The target was a bacterial PKD domain-containing protein.

Target sequence: MSNRRNRFVAPFLLALGIATLSGCGGGNPLDPVINPTTYELTASNAILDPNESFTIEAISTNAGVTGHDFQVEEAGGGTVVQGTGSQTNTARYTAPPTLGTFHVRVRFFRNSEVRATRTFTATVAVASE

Starting minibinder sequence: SNNGEPPTPKDKMEFMMATEIYLRLRRLGVLEKLTPEELAKYPPKVVEAVNQYRERKAEKAAQ

This is the structural model for those sequences.
């Protein structure tokens, strides 16, 4: 494999993130930097038509997350239905018929404890034809 | 983008601008027609919005 380093272009993007965190002079005190705990939405925003659906996905790393919940913050801000089985870290959001900006609160649990709260933001808008 | 953390004022401005650009492209009917090279010239949040639109449309077509 004469060009081994070229097949690892993706590790540079990950290593850039790790290198940014580990630029402080690594070692055992940097274990949280090397294996960070994260709580993320794969997409934190979407621009939707009225009544359009979008699947919200919550992912976490090194967090021990055992559960999630999803709640639309605004009355009339649409509906959210959490997935089942292996998909409970997801929810299908359906935008209301009302134009505006709406929010889905996403919580990450470890057992009964809320470990993180994130917000999915939906902009419900129409394009003129 | 902050993966769902509270947005900074800069994040809010970028999203507002990206929304307006996306809606203009949608009004022009070009969302499915932009090549990868053309799309890459837009701000990242516009690219994300276009990719999300394409994915949703593809999912509906597969039903």
């Amino acid at each position: 494999m004469s060009n081994r380093r070229n097949r690892f272009v993706a590790p540079f993007l990950l290593a850039l993130g790790i290198a940014t965190l580990s630029g402080c002079g690594g070692g055992n005190p940097l274990d949280p930097v090397i294996n960070p705990t994260t709580y993320e939405l794969t997409a934190s925003n979407a621009i939707l038509d009225p009544n359009e659906s979008f699947t919200i996905e919550a992912i976490s790393t090194n967090a021990g997350v055992t559960g999630h919940d999803f709640q639309v913050e605004e009355a009339g801000g649409g509906t959210v239905v959490q997935g089942t089985g292996s998909q409970t870290n997801t929810a299908r959001y359906t935008a209301p018929p009302t134009l505006g900006t709406f929010h889905v609160r996403v919580r990450f649990f470890r057992n009964s404890e809320v470990r993180a709260t994130r917000t999915f933001t939906a902009t419900v808008a129409v394009a003129s034809e | 983008s902050n993966n769902g953390e509270p947005p900074t004022p800069k994040d809010k401005m970028e999203f507002m601008m990206a929304t307006e650009i996306y809606l203009r492209l949608r009004r022009l009917g070009v969302l499915e027609k932009l090549t990868p090279e053309e799309l890459a010239k837009y701000p990242p949040k516009v690219v994300e919005a276009v990719n999300q639109y394409r994915e949703r449309k593809a999912e509906k077509a597969a039903q």

Every structure and outcome described here reflects a computed view of the interface, and none was measured in a laboratory.

## Step 1: R56E

The substitution R56E, in helix 3 of the binder, ranked far worse than the starting design, which remained the incumbent. R56 had formed a salt bridge with target E52, donated a hydrogen bond to the backbone of target I47, and lain against target L48 and E52. The variant could not be placed reliably. Glutamate cannot donate that hydrogen bond, and its negative charge was probably repelled by E52.

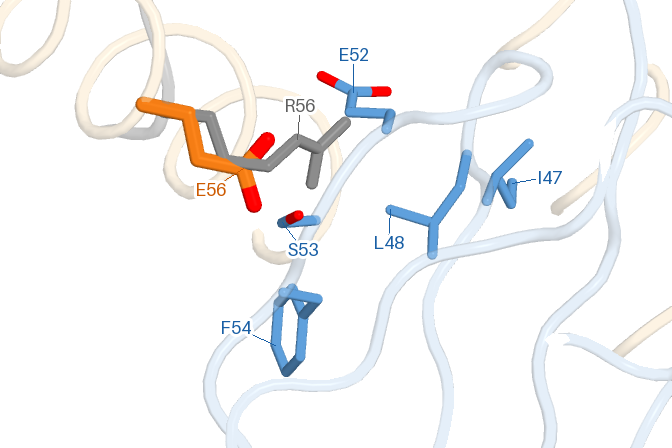
R56E laid onto the earlier pose, with the old side chain in gray, the new one in orange, and target I47, L48, E52 and F54 in blue. In every panel, a dashed line is a polar contact in that particular model; a bond that most other predictions lack is treated as absent in the text.

## Step 2: R26H

Predicted affinity fell sharply with R26H, in the binder's helix 1. The arginine had paired with target D49 and rested against target A127, whereas the histidine variant had no well-defined binding mode. Histidine is shorter and mostly uncharged at neutral pH, so loss of the salt bridge was a likely cause.

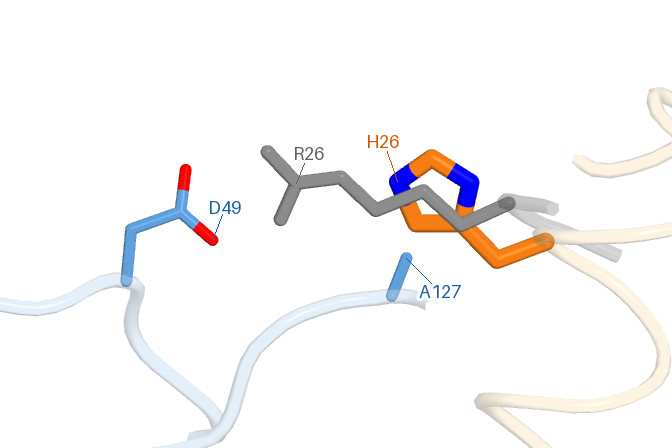
R26H beside target D49 and A127.

## Step 3: R56N

R56N, in helix 3, gave a much poorer predicted binder, with no dependable position on the target. Asparagine is neutral and can donate hydrogen bonds, so charge repulsion could not explain this result. It probably lacked both the positive charge to pair with target E52 and the length to reach the backbone of target I47.

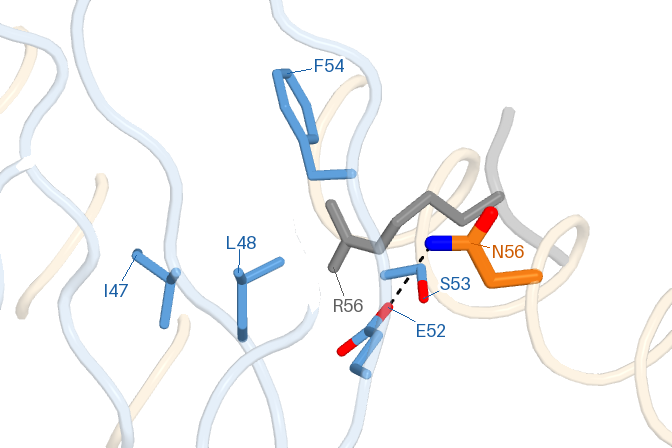
R56N with target I47, L48, E52 and F54.

## Step 4: R27H

With R27H in helix 1, the design ranked worse than the incumbent. R27 had leaned on target A127 and S128. The histidine lay against target S128 and E129 and hydrogen-bonded to the S128 backbone, while binder S1 gained a hydrogen bond to target S44. These contacts did not explain the decline, and they showed that added hydrogen bonds need not improve a design.

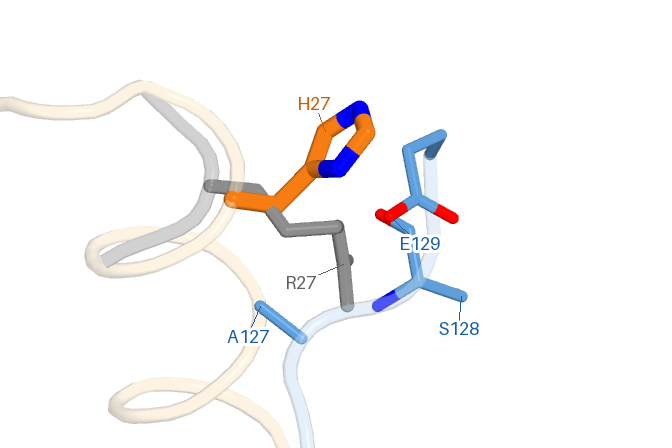
R27H next to target A127, S128 and E129.

## Step 5: E48F

The predicted effect of E48F, in helix 3, was strongly negative. Binder E48 had only grazed target A43, yet the variant yielded no trustworthy model of the complex. So slight a contact did not account for so large a loss. The aromatic ring may have been too bulky for the site, or the glutamate may have helped stabilize the binder itself.

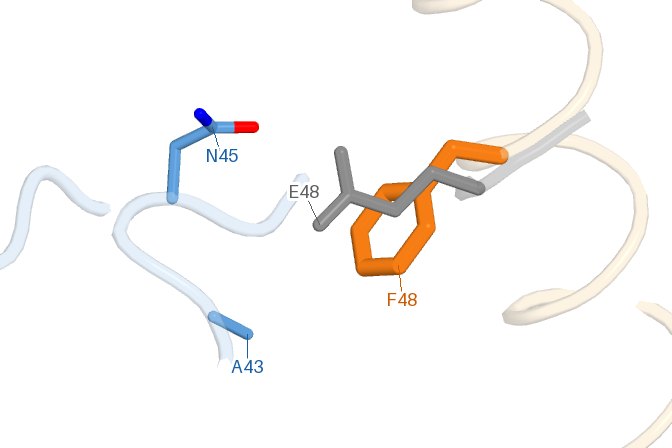
E48F near target A43 and N45.

## Step 6: Y22F

The helix 1 variant Y22F was expected to be a weaker binder. Phenylalanine packed against target I47 as tyrosine had, and binder R56 gained a contact with target F54. The contacts offered no clear cause. Since the two side chains differ only by a hydroxyl, that group presumably contributed in some less direct way.

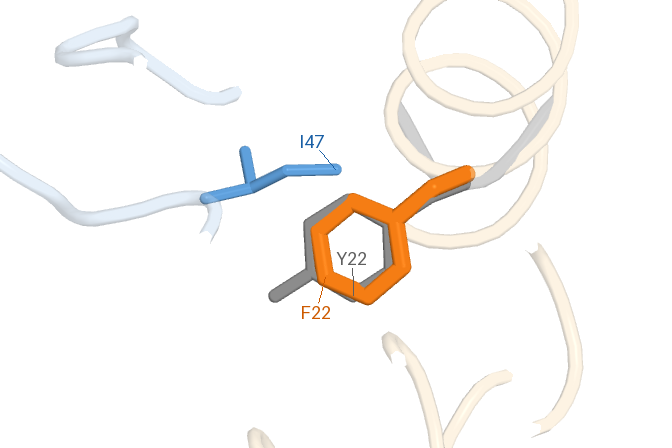
Y22F against target I47.

## Step 7: E5L

Predicted affinity rose with E5L, in the binder's N-terminal loop, and the variant became the incumbent. E5 had both packed against target R118 and formed a salt bridge with it. Leucine gave up the charge pairing and kept the packing. Exposed salt bridges often yield little because water competes for both partners, and a nonpolar side chain may have been better matched to the aliphatic stem of the arginine.

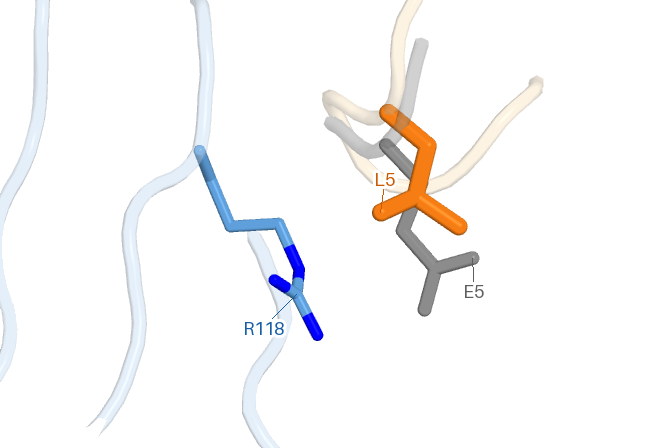
E5L alongside target R118.

## Step 8: R56N

Repeated on the incumbent carrying E5L, R56N ranked far worse. The arginine had still been engaging target I47, L48 and E52, and without it the binder again found no convincing placement. The gain in the N-terminal loop evidently could not make up for the loss of this residue in helix 3.

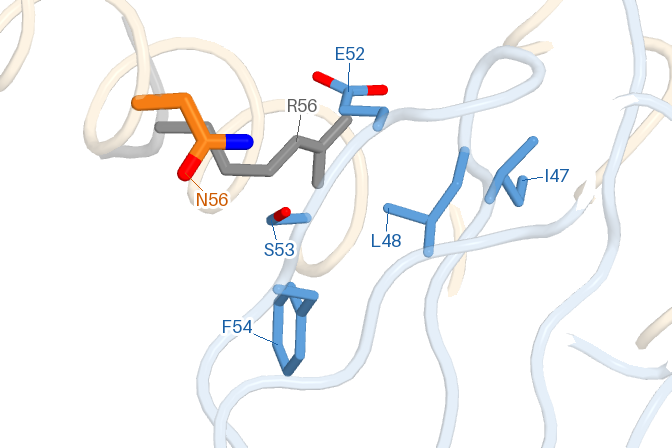
R56N laid onto the earlier pose, with target I47, L48, E52 and F54.

## Step 9: G4A

G4A, in the N-terminal loop, produced a far poorer predicted binder. The backbone of G4 had hydrogen-bonded to that of T119, in a strand of the target. Adding just a methyl group left the docking uncertain. Glycine permits close approach and backbone angles that other residues disfavor, and either property may have been needed for this pairing.

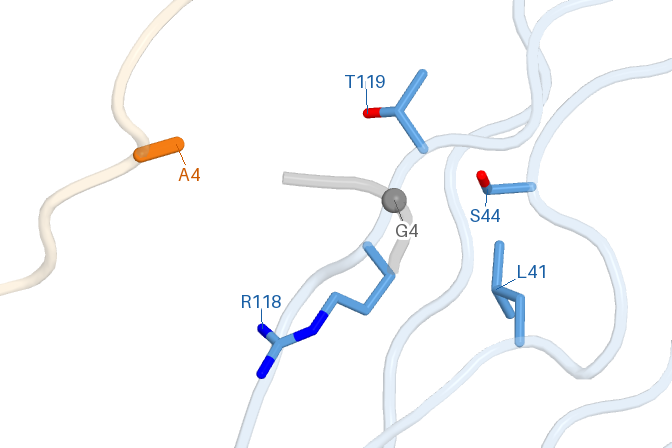
G4A laid onto the earlier pose, with target L41, S44, R118 and T119.

## Step 10: Q52L

In helix 3, Q52L lowered predicted affinity steeply. The glutamine had hydrogen-bonded to the backbone of target N45 while fitting against target A46 and F54. With leucine, no reliable complex emerged. Leucine could in principle suit those nonpolar neighbors, but it cannot bond to a backbone group, which suggested that the polar tip of Q52 mattered.

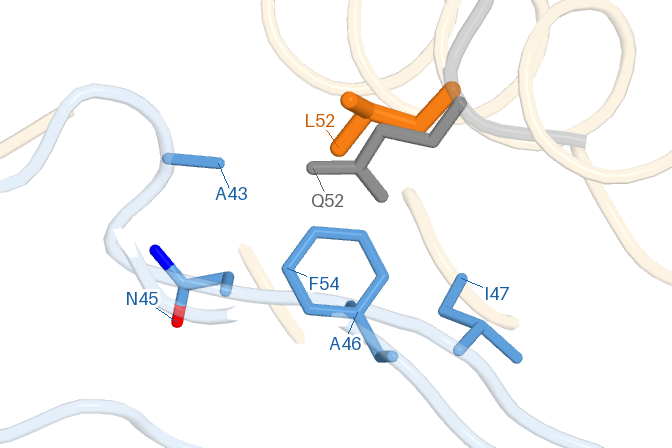
Q52L among target A43, N45, A46, I47 and F54.

## Step 11: Y22G

Y22G, in helix 1, had a large negative predicted effect. It removed the ring that had covered target I47, and the binder's position became ill defined. Glycine also tends to destabilize helices, so packing and fold may both have suffered. The smaller penalty for Y22F was consistent with the ring supplying much of the value of this residue.

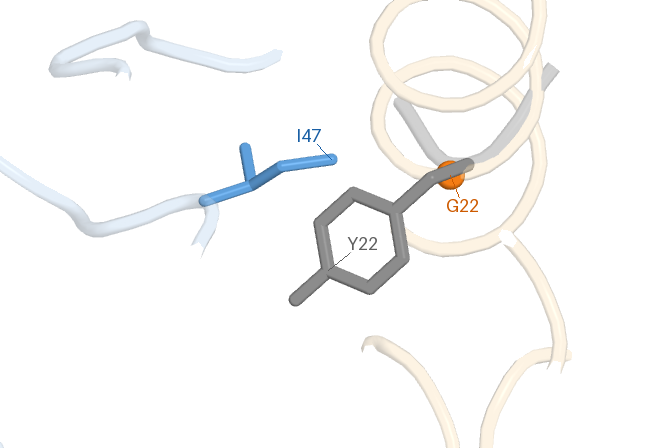
Y22G laid onto the earlier pose, with target I47.

## Step 12: G4Y

The loop substitution G4Y ranked far worse than the incumbent. Tyrosine packed against target R118, but the backbone hydrogen bond to target T119 disappeared, binder L5 lost its own contact with R118, and the binder shifted on the target. The large ring seemed to have gained its contact by displacing the loop.

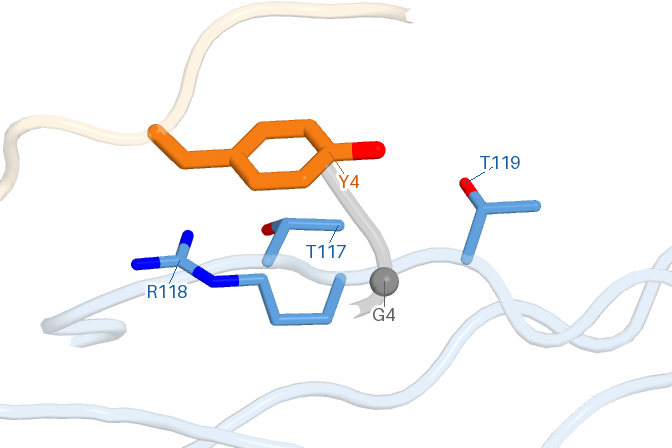
G4Y with target T117, R118 and T119, the old binder laid onto the new pose.

## Step 13: F15M

F15M, in helix 1, gave a better predicted binder and joined E5L in the incumbent. F15 had touched target N45, I47 and T123 in the starting design, but by this stage it met only N45. Methionine reached both N45 and I47. Its flexible, nonpolar chain probably followed this surface more closely than the rigid ring could.

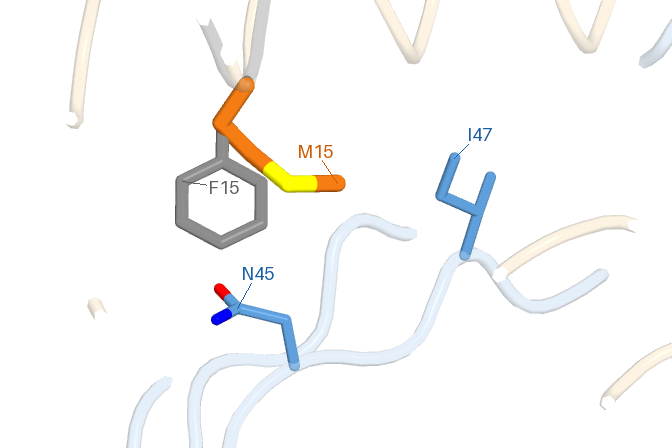
F15M beside target N45 and I47.

## Step 14: T19M

One helical turn further along, T19M was expected to make a much weaker binder. Threonine had rested on target I47, and methionine kept that contact while extending to target T123. Nothing in the contacts explained the drop. One possibility was that the longer side chain crowded an area already shared with binder M15 and Y22.

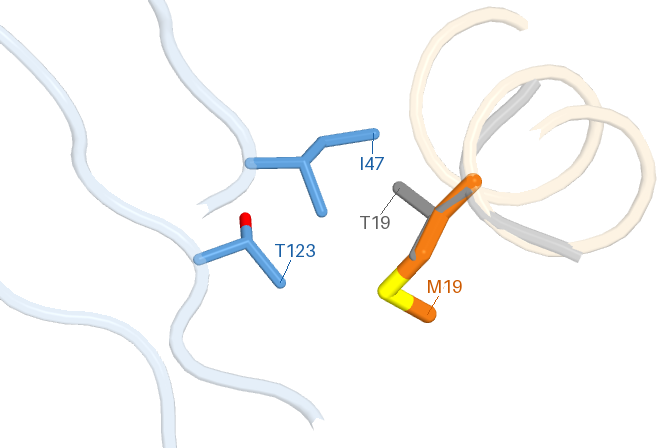
T19M with target I47 and T123.

## Step 15: R26K

The predicted effect of R26K, in helix 1, was positive, and it was carried forward with E5L and F15M. Lysine preserved the salt bridge to target D49 but no longer touched target A127. Taken with R26H, this suggested that a positive charge on a long side chain mattered more than the packing. Why lysine outranked arginine was not apparent from the contacts.

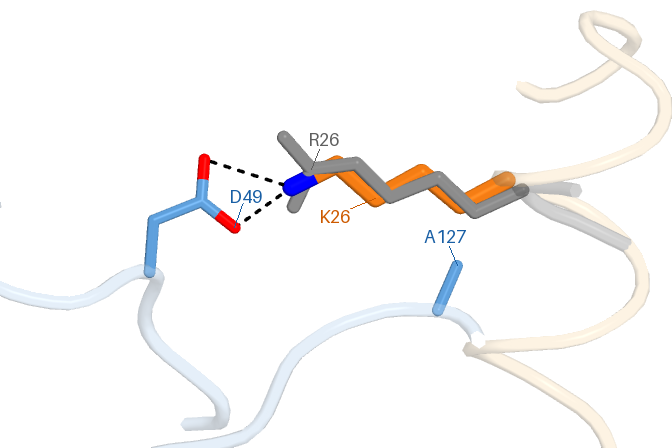
R26K near target D49 and A127.

## Step 16: M15E

Predicted affinity fell when M15E was introduced into helix 1. Methionine had lain across target N45 and I47, whereas glutamate made no persistent contact with the target. Binder N2 gained a backbone hydrogen bond to target S44, which did not offset the loss. A carboxylate probably favored water over the hydrocarbon surface of I47.

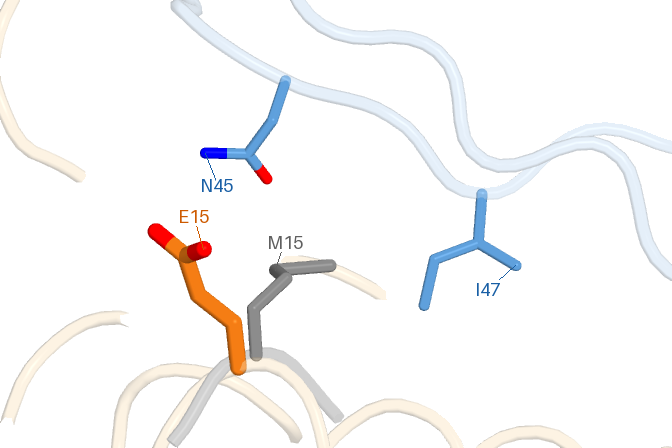
M15E with target N45 and I47.

## Step 17: L23Y

L23Y, in helix 1, ranked worse than the incumbent. Leucine had contacted target A125 and A127. Tyrosine kept these partners, spread onto target I47 and V126, and hydrogen-bonded to target D49 and to the backbone of target L48 and A125. Binder R56, however, lost its hydrogen bond to the I47 backbone. Given the sensitivity of position 56, that disturbance may have outweighed the new contacts.

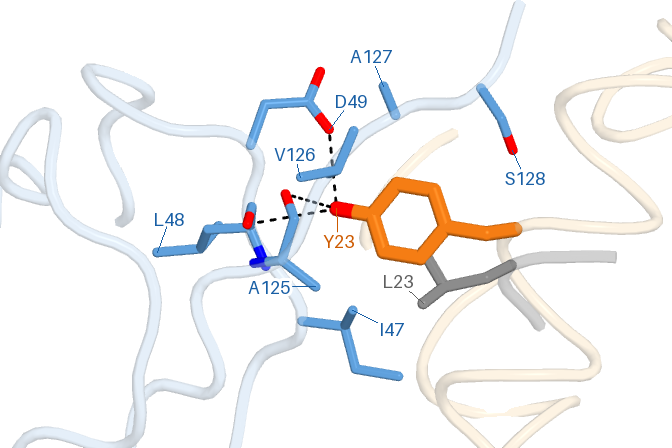
L23Y among target I47, L48, D49, A125, V126 and A127.

## Step 18: G4S

With G4S in the N-terminal loop, the design was a far poorer predicted binder. The backbone hydrogen bond to target T119 was lost, and serine found no lasting contact in its place. Binder L5 also parted from target R118, and binder M15 from target N45. Alanine, tyrosine and serine had all fared badly, which pointed to a need for glycine itself.

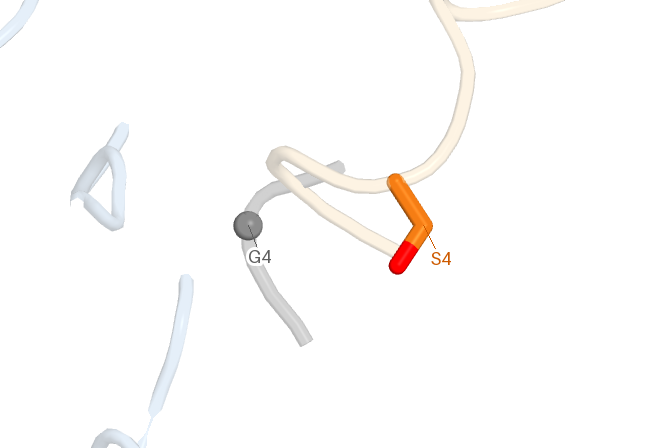
G4S with the old binder laid onto the new pose and no target residue near enough to be drawn.

## Step 19: K26E

K26E, in helix 1, caused a large fall in predicted affinity, and the incumbent was retained. Lysine had formed a salt bridge with target D49, but the glutamate variant settled into no credible bound arrangement. An attraction had presumably become a repulsion, in keeping with the preference for lysine or arginine over histidine here.

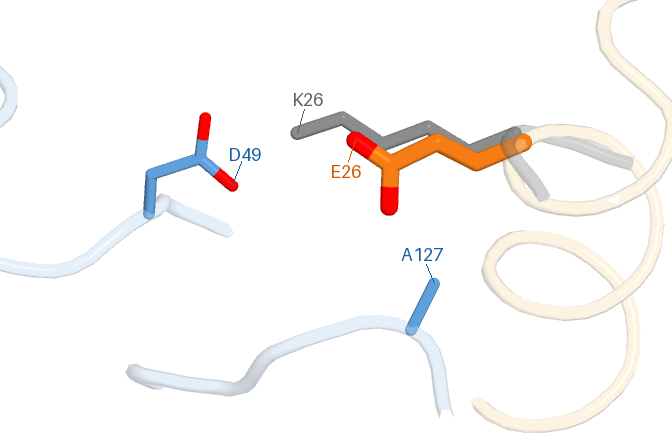
K26E laid onto the earlier pose, with target D49 and A127.

## The resulting design

The best design carried E5L, F15M and R26K. It ranked far better than the starting design, and its interface was predicted with confidence.

Final sequence: SNNGLPPTPKDKMEMMMATEIYLRLKRLGVLEKLTPEELAKYPPKVVEAVNQYRERKAEKAAQ

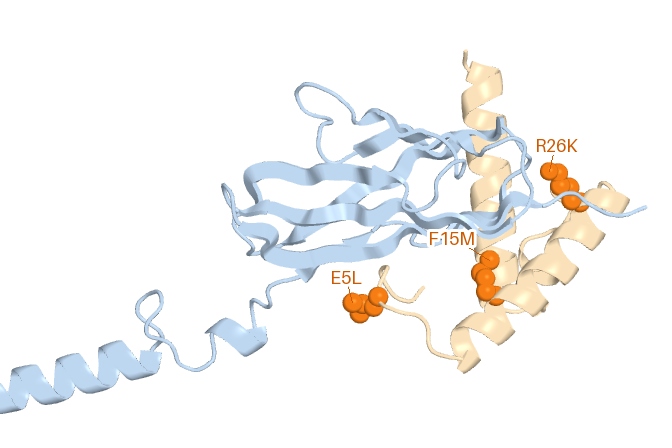
The whole final complex, with the target in pale blue, the binder in pale orange, and the side chains from E5L, F15M and R26K as orange spheres.

## What the predictions favored

In the binder's N-terminal loop, the predictions favored glycine at position 4, where the backbone paired with target T119. At position 5, leucine against target R118 was preferred to a salt-bridging glutamate.

In helix 1, they favored a close fit around target I47, made by a flexible methionine at position 15, a compact threonine at 19 and a tyrosine, hydroxyl included, at 22. Leucine at 23 suited target A125 and A127. Position 26 called for a positive charge facing target D49, with lysine the best of those tried, and arginine was preferred to histidine at 27.

In helix 3, they favored side chains that combined packing with a hydrogen bond to the target's backbone: glutamine at 52 for target N45, and arginine at 56 for target I47, with its added salt bridge to target E52.

The changes to avoid, by these predictions, were adding a side chain at binder position 4, removing or reversing the charge at 26 or 56, placing an acid at 15, stripping the ring from 22, and making 52 nonpolar. The bulkier residues tried at 19, 23 and 48 were also disfavored, even where, as at 19 and 23, they touched more of the target.